Interviewer: The starting design is an antibody Fv against the plasmid stabilization system protein ParE from Roseobacteraceae.

Target: MRVVYLRSAAADLRWLRSYYGRVFPDGVPKARAAVRRMESLLLDNPFIGTATHRPEVRRLRIARTPFFVLYRPAPERIEILRVIDSRSLDSTIEAD

Starting design: VH: QVQLQESGPGLVKPSETLSLTCAVSGYSIISGYYWGWIRQPPGKGLEWIGSINGEGITFYNPSLKSRVTISVDTSKNQFSLKLSSVTAADTAVYYCAGFDADTFSFENWGQGTLVTVSS VL: QSVLTQPPSVSAAPGQKVTISCSGSSSNDGDYFVSWYQQLPGTAPKRLIYDDDDRPSGIPDRFSGSKSGTSATLGITGLQTGDEADYYCGTLGSKNLYVFGGGTKLEIK

Predicted structure:
Amino acid sequence: MRVVYLRSAAADLRWLRSYYGRVFPDGVPKARAAVRRMESLLLDNPFIGTATHRPEVRRLRIARTPFFVLYRPAPERIEILRVIDSRSLDSTIEAD
Amino acid sequence: QVQLQESGPGLVKPSETLSLTCAVSGYSIISGYYWGWIRQPPGKGLEWIGSINGEGITFYNPSLKSRVTISVDTSKNQFSLKLSSVTAADTAVYYCAGFDADTFSFENWGQGTLVTVSS
Amino acid sequence: QSVLTQPPSVSAAPGQKVTISCSGSSSNDGDYFVSWYQQLPGTAPKRLIYDDDDRPSGIPDRFSGSKSGTSATLGITGLQTGDEADYYCGTLGSKNLYVFGGGTKLEIK
């Protein structure tokens, strides 16, 4: 079981790391730690996130950040579809 | 403003099934939370029994798993606990509570109901 | 399976400060965040702290949390007689299994 970022999420994750580094002291290590904790949580608890209107897609806040992920549990992996800032207009979008 | 209220018999005979219902108001049972049962024997600590989400996905305390069934009734906005083959050790105050996946904690609690297992 | 260990009791006088510890005896990659709950006599538990150190709205700032490694601490300053209660830590372990600590009775002299 592993976490996989789909192409749609890769740019989102880069944006999260850039934002975190710009806004907070020690932001880049903190962002990396928050993302790794989220990944570990999902591997241990694939269904911890809340349901969305799409039955296979779930939403989970990245702890200690304003970001959440849209993700999909699959038999051999956790697929991250998006990484979204909860304060942006995109935060109202559940996985398309 | 989420409110939870436990209901069910306060007295259960040994070897029978303890059955409780939690009514949720002010929040939809299918939105965002896992719904948990926690118990507390008199003078003792809290013990998590299990949780269920609005989709019916359950997780149970391994020490109780063989005797526990938690279910959800979305049309009534309720979830329930059944604990089979009870003994005096199952005498406790039983709480229902809402587990917030954003904070990974039990945010809202019912007032609790005492269930006594006695002949 | 995670185990959370708390001292059985602590005591202090009004106006003083106490700390209550919560230690994991073992953890896997799934032990992430500690929450604290207050249970006043005869009442249901109430959440005091989540995410190790965050306070819900309505919780006074004299309640604080911290965590280092597998050890978490609840701090209470400016103790009041109304703080006499049982305090529990809790965490979400792996496979969505929740664990409470054994509880700590706070006695105010």

How does it sit?

Designer: Every structure and outcome here is computed, not measured. Numbering is sequential along each chain; binder residues carry VH or VL, and the rest are the target's. VH F104 in CDR-H3 rests against L41, I48 and L60, while CDR-L3 lies along D44 and N45. Salt bridges join VH E55 to R58, and VL D51, D52 and D53 to R61, R37 and R64, respectively. This design is our initial reference.

Interviewer: What happens with VH F99Y/VL S94G?

Designer: The modelled interaction gets weaker. VH F99 in CDR-H3 only grazes I48, and VL S94 in CDR-L3 leans on D44. The mutant cannot be placed reliably, so neither the added hydroxyl nor the flexible glycine can be singled out.

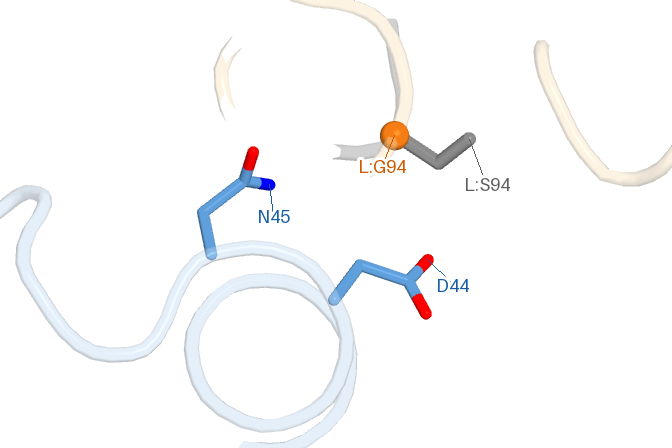
VL S94G near target D44 and N45, with the old side chain gray, the new orange and target residues blue. These views use one predicted model apiece and draw its polar contacts as dashes; only those that persist from model to model count as bonds in the text.

Interviewer: And VL D51K/L92D?

Designer: This also weakens the modelled interaction, leaving the pose uncertain. Lysine replaces the CDR-L2 acid paired with R61, and aspartate replaces a CDR-L3 leucine touching I48. Charge repulsion or lost hydrophobic contact could be responsible.

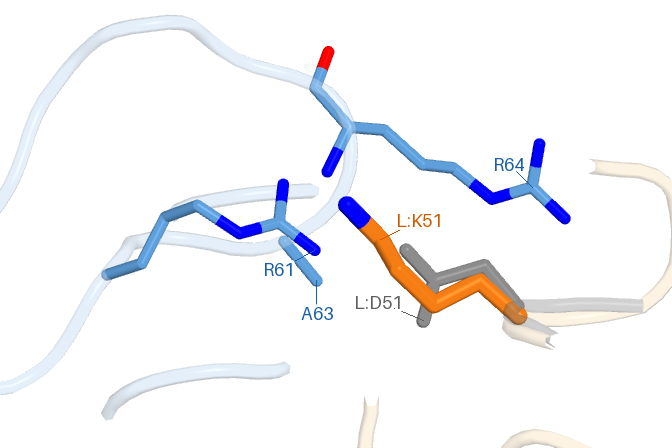
VL D51K, overlaid on the earlier pose, with target R61, A63 and R64.

Interviewer: What about VL F33E, in CDR-L1?

Designer: The modelled interaction gets much stronger. Phenylalanine lies against R37 and A63; glutamate keeps the A63 contact, pairs with R61 and hydrogen-bonds to the R64 backbone. An acid seems to suit this arginine-rich patch, even though VL D52 and D53 lose their salt bridges. This mutant becomes the reference.

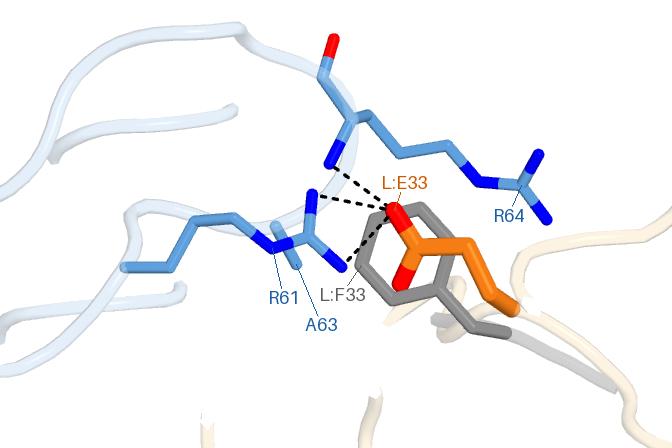
VL F33E by target R61, A63 and R64, with the old binder overlaid on the new pose.

Interviewer: How does VL D51L fare?

Designer: It gives a weaker modelled interaction. The salt bridge to R61 goes, and leucine offers just a backbone hydrogen bond to R64. VH D102 also loses its bond to R61, so poorer engagement of that arginine may be the cost.

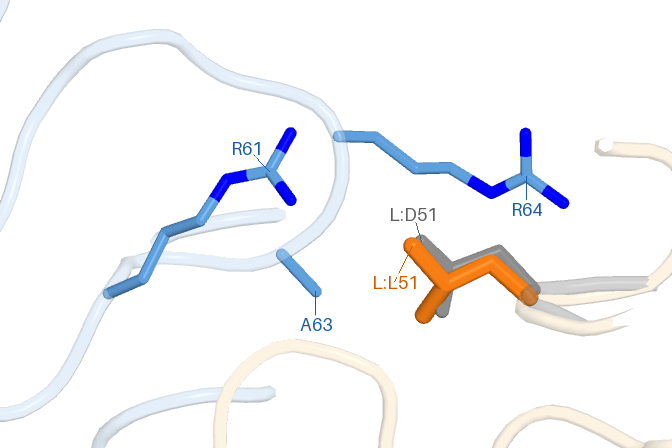
VL D51L by target R61, A63 and R64, with the old binder overlaid on the new pose.

Interviewer: Over in CDR-H2, what does VH F59T do?

Designer: It strengthens the modelled interaction. Phenylalanine touches N45 and I48, whereas threonine makes no lasting contact. However, VH Y34 gains a hydrogen bond to N45, and VL D51 one to the R64 backbone. Perhaps the smaller residue lets other groups settle. The change joins the reference.

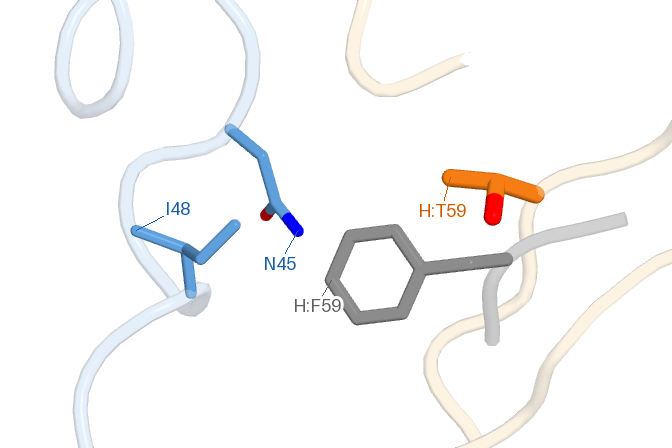
VH F59T with target N45 and I48.

Interviewer: Suppose we take VL E33S/N96G.

Designer: The modelled interaction becomes far weaker. In the current reference, VL E33 pairs with R37 and touches A63; serine merely brushes R64. Glycine in CDR-L3 gives up most of asparagine's contact with N45. Either loss could matter.

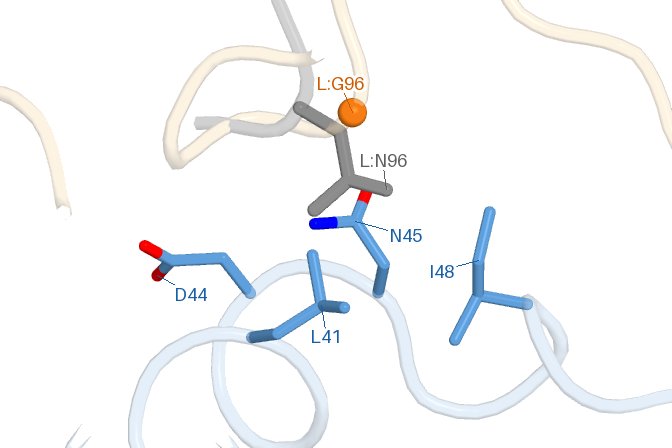
VL N96G with target L41, D44, N45 and I48.

Interviewer: What comes of VH Y34I/D102K?

Designer: A much weaker modelled interaction, with no dependable placement. VH Y34 in CDR-H1 hydrogen-bonds to N45 and the F47 backbone, which isoleucine's side chain cannot do. VH D102 in CDR-H3 pairs with R59, which would probably repel lysine. Their effects cannot be separated.

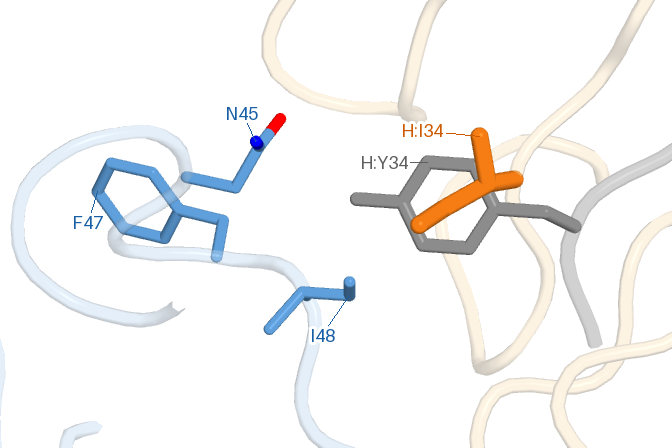
VH Y34I with target N45, F47 and I48.

Interviewer: And VL G30Y, in CDR-L1?

Designer: The modelled interaction weakens sharply. Neither residue steadily touches the target, yet VL Y32 and E33 lose their hold on R37. Glycine may permit a loop shape that tyrosine disfavors.

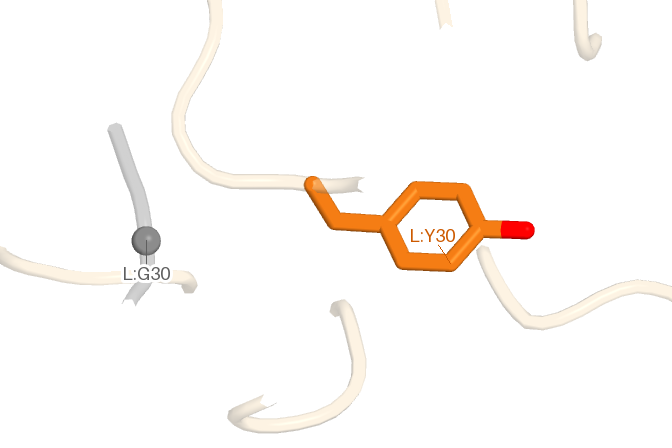
VL G30Y, with the old binder overlaid on the new pose and no target residue close enough to draw.

Interviewer: What about VH F104W/VL D51Y?

Designer: Together they make the modelled interaction much weaker. VH F104 nestles among L41, L60 and A63, while VL D51 holds R61 and R64. Larger aromatics might crowd either site, but the mutant's pose is too uncertain to tell.

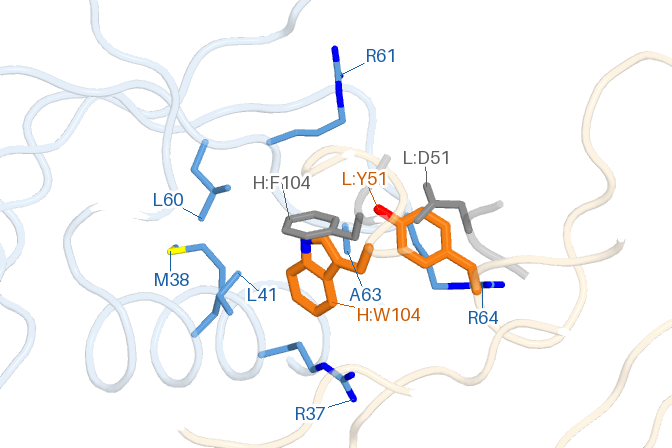
VH F104W/VL D51Y with target residues including L41, L60, R61 and R64.

Interviewer: And VL D51M/K95H?

Designer: The modelled interaction is essentially unchanged. Methionine trades the salt bridge for close contact with R61 and A63, and histidine keeps the CDR-L3 backbone bond to D44. VL D54 now pairs with R61, which may compensate. The reference stays.

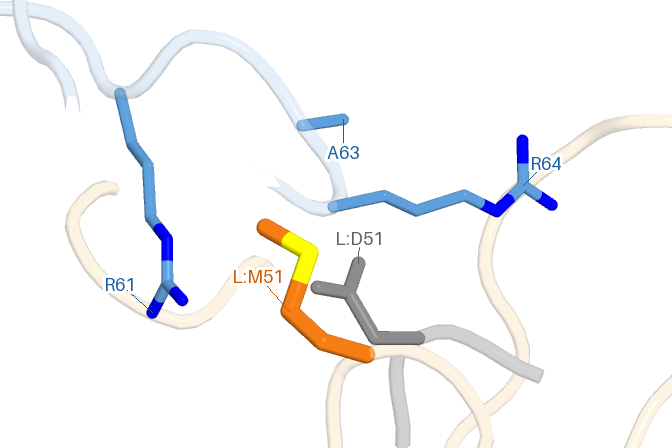
VL D51M with target R61, A63 and R64.

Interviewer: How about VH F104N on its own?

Designer: The modelled interaction is weaker. The ring's contacts with L41, L60 and A63 give way to glancing ones with R37, L41 and I48. A small polar amide seems a poor match for this hydrophobic patch.

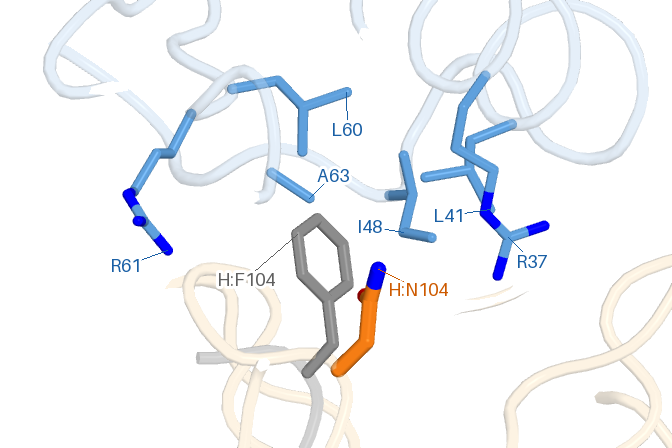
VH F104N with target residues including L41, I48, L60 and A63.

Interviewer: What does VH N53E/E55Q do in CDR-H2?

Designer: It greatly weakens the modelled interaction. VH N53 only skims F47 and R58, while VH E55 forms a salt bridge with R58. Both replacements lie against F47, and neither pairs with the arginine. The acid's placement probably matters, though neither change is seen alone.

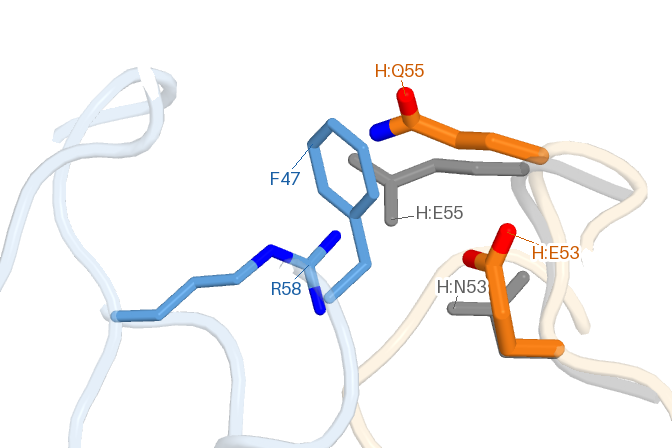
VH N53E/E55Q by target F47 and R58, with the old binder overlaid on the new pose.

Interviewer: And VH Y34W/A101T?

Designer: The modelled interaction gets much stronger. Tryptophan exchanges tyrosine's hydrogen bonds to N45 and F47 for one to the I48 backbone, while still lying against I48. Threonine in CDR-H3, like alanine, touches the target only lightly, and VH F104 gains contact with R61. The indole may fit better, but the credit belongs to the pair. Both enter the reference.

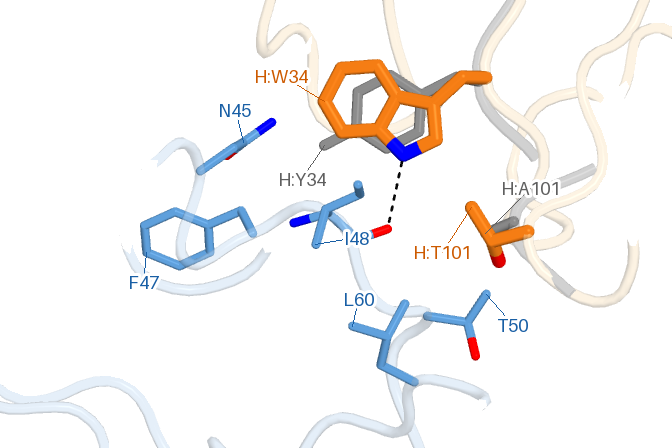
VH Y34W/A101T with target N45, F47, I48, T50 and L60.

Interviewer: What happens with VL D31E, in CDR-L1?

Designer: The modelled interaction holds about level. The longer acid keeps the backbone bond to R64 but loses aspartate's salt bridge and close contact there. That bridge seems dispensable, though the reference keeps aspartate.

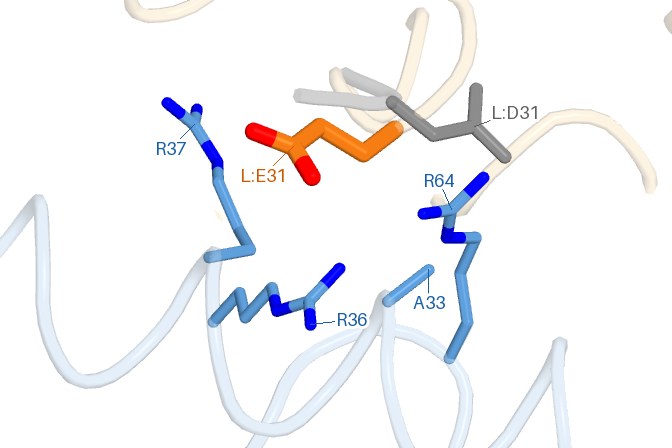
VL D31E with target A33, R36, R37 and R64.

Interviewer: And VH F104L?

Designer: Leucine makes the modelled interaction weaker. It retains L41 but loses the ring's contacts with L60, R61 and A63. Hydrophobicity alone apparently falls short without phenylalanine's reach.

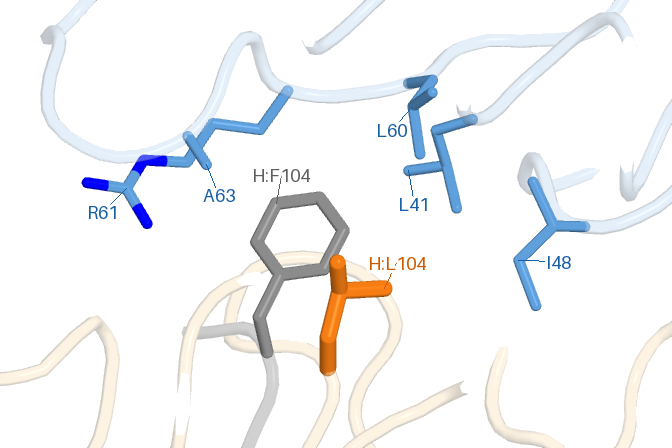
VH F104L with target L41, I48, L60, R61 and A63.

Interviewer: What about VL L92I?

Designer: The modelled interaction is far weaker. Isoleucine still touches L41, but the backbone hydrogen bond to R37 disappears, and VL D51 loses R64. Branching next to the backbone may disturb CDR-L3, although the contacts only partly explain so large an effect.

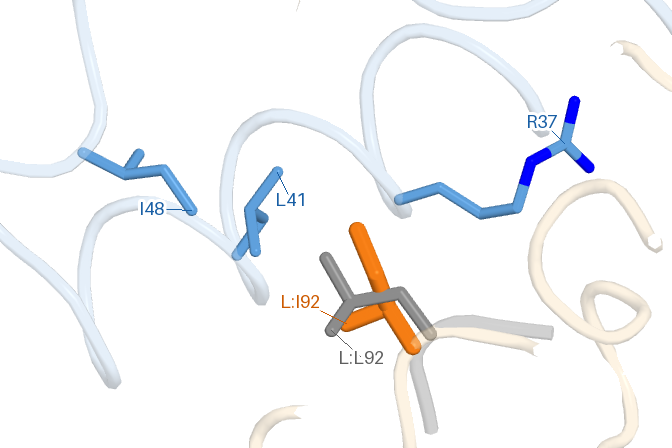
VL L92I with target R37, L41 and I48.

Interviewer: And VH F104V?

Designer: Here the modelled interaction weakens greatly. Valine keeps none of the ring's contacts, the binder shifts, and VL Y32 and L92 lose their contacts with R37. It is probably too short to anchor this patch.

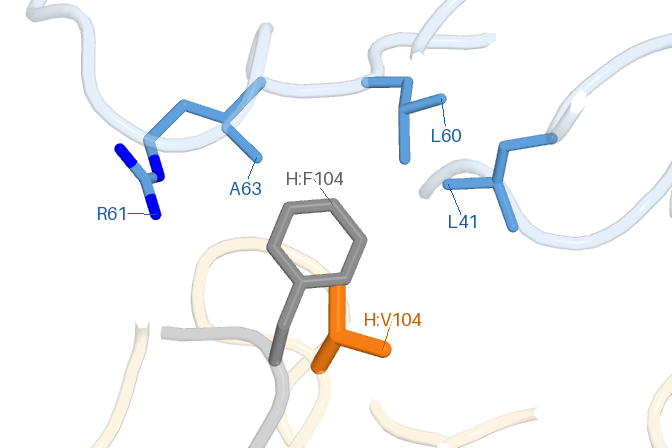
VH F104V with target L41, L60, R61 and A63.

Interviewer: Which design comes out best overall?

Designer: The one carrying VH Y34W/F59T/A101T and VL F33E. Its modelled interaction is much stronger than the starting design's, and its interface is predicted with confidence.

Final design: VH: QVQLQESGPGLVKPSETLSLTCAVSGYSIISGYWWGWIRQPPGKGLEWIGSINGEGITTYNPSLKSRVTISVDTSKNQFSLKLSSVTAADTAVYYCAGFDTDTFSFENWGQGTLVTVSS VL: QSVLTQPPSVSAAPGQKVTISCSGSSSNDGDYEVSWYQQLPGTAPKRLIYDDDDRPSGIPDRFSGSKSGTSATLGITGLQTGDEADYYCGTLGSKNLYVFGGGTKLEIK

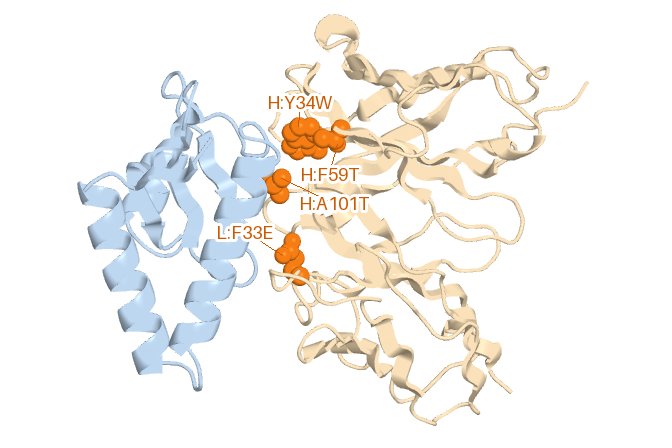
The whole final complex, with the target pale blue, the binder pale orange and side chains that differ from the start as orange spheres.

Interviewer: So what does this target want from a binder?

Designer: The predictions favor a hydrophobic center with acids around it. Phenylalanine at VH 104 spans L41, L60, R61 and A63, and tryptophan at VH 34, introduced with VH T101, covers I48. Acids meet the arginines: VL E33 at R37, VH E55 at R58, VH D102 at R59 and VL D51 at R61. Not every bridge looks essential, since VL D31E and D51M/K95H are tolerated.

They also favor glycine at VL 30, leucine at VL 92 and threonine over phenylalanine at VH 59. They argue against shrinking VH 104, adding bulk at VL 30 or putting isoleucine at VL 92. Lysines facing the arginines look unfavorable too, though that evidence comes only from paired changes.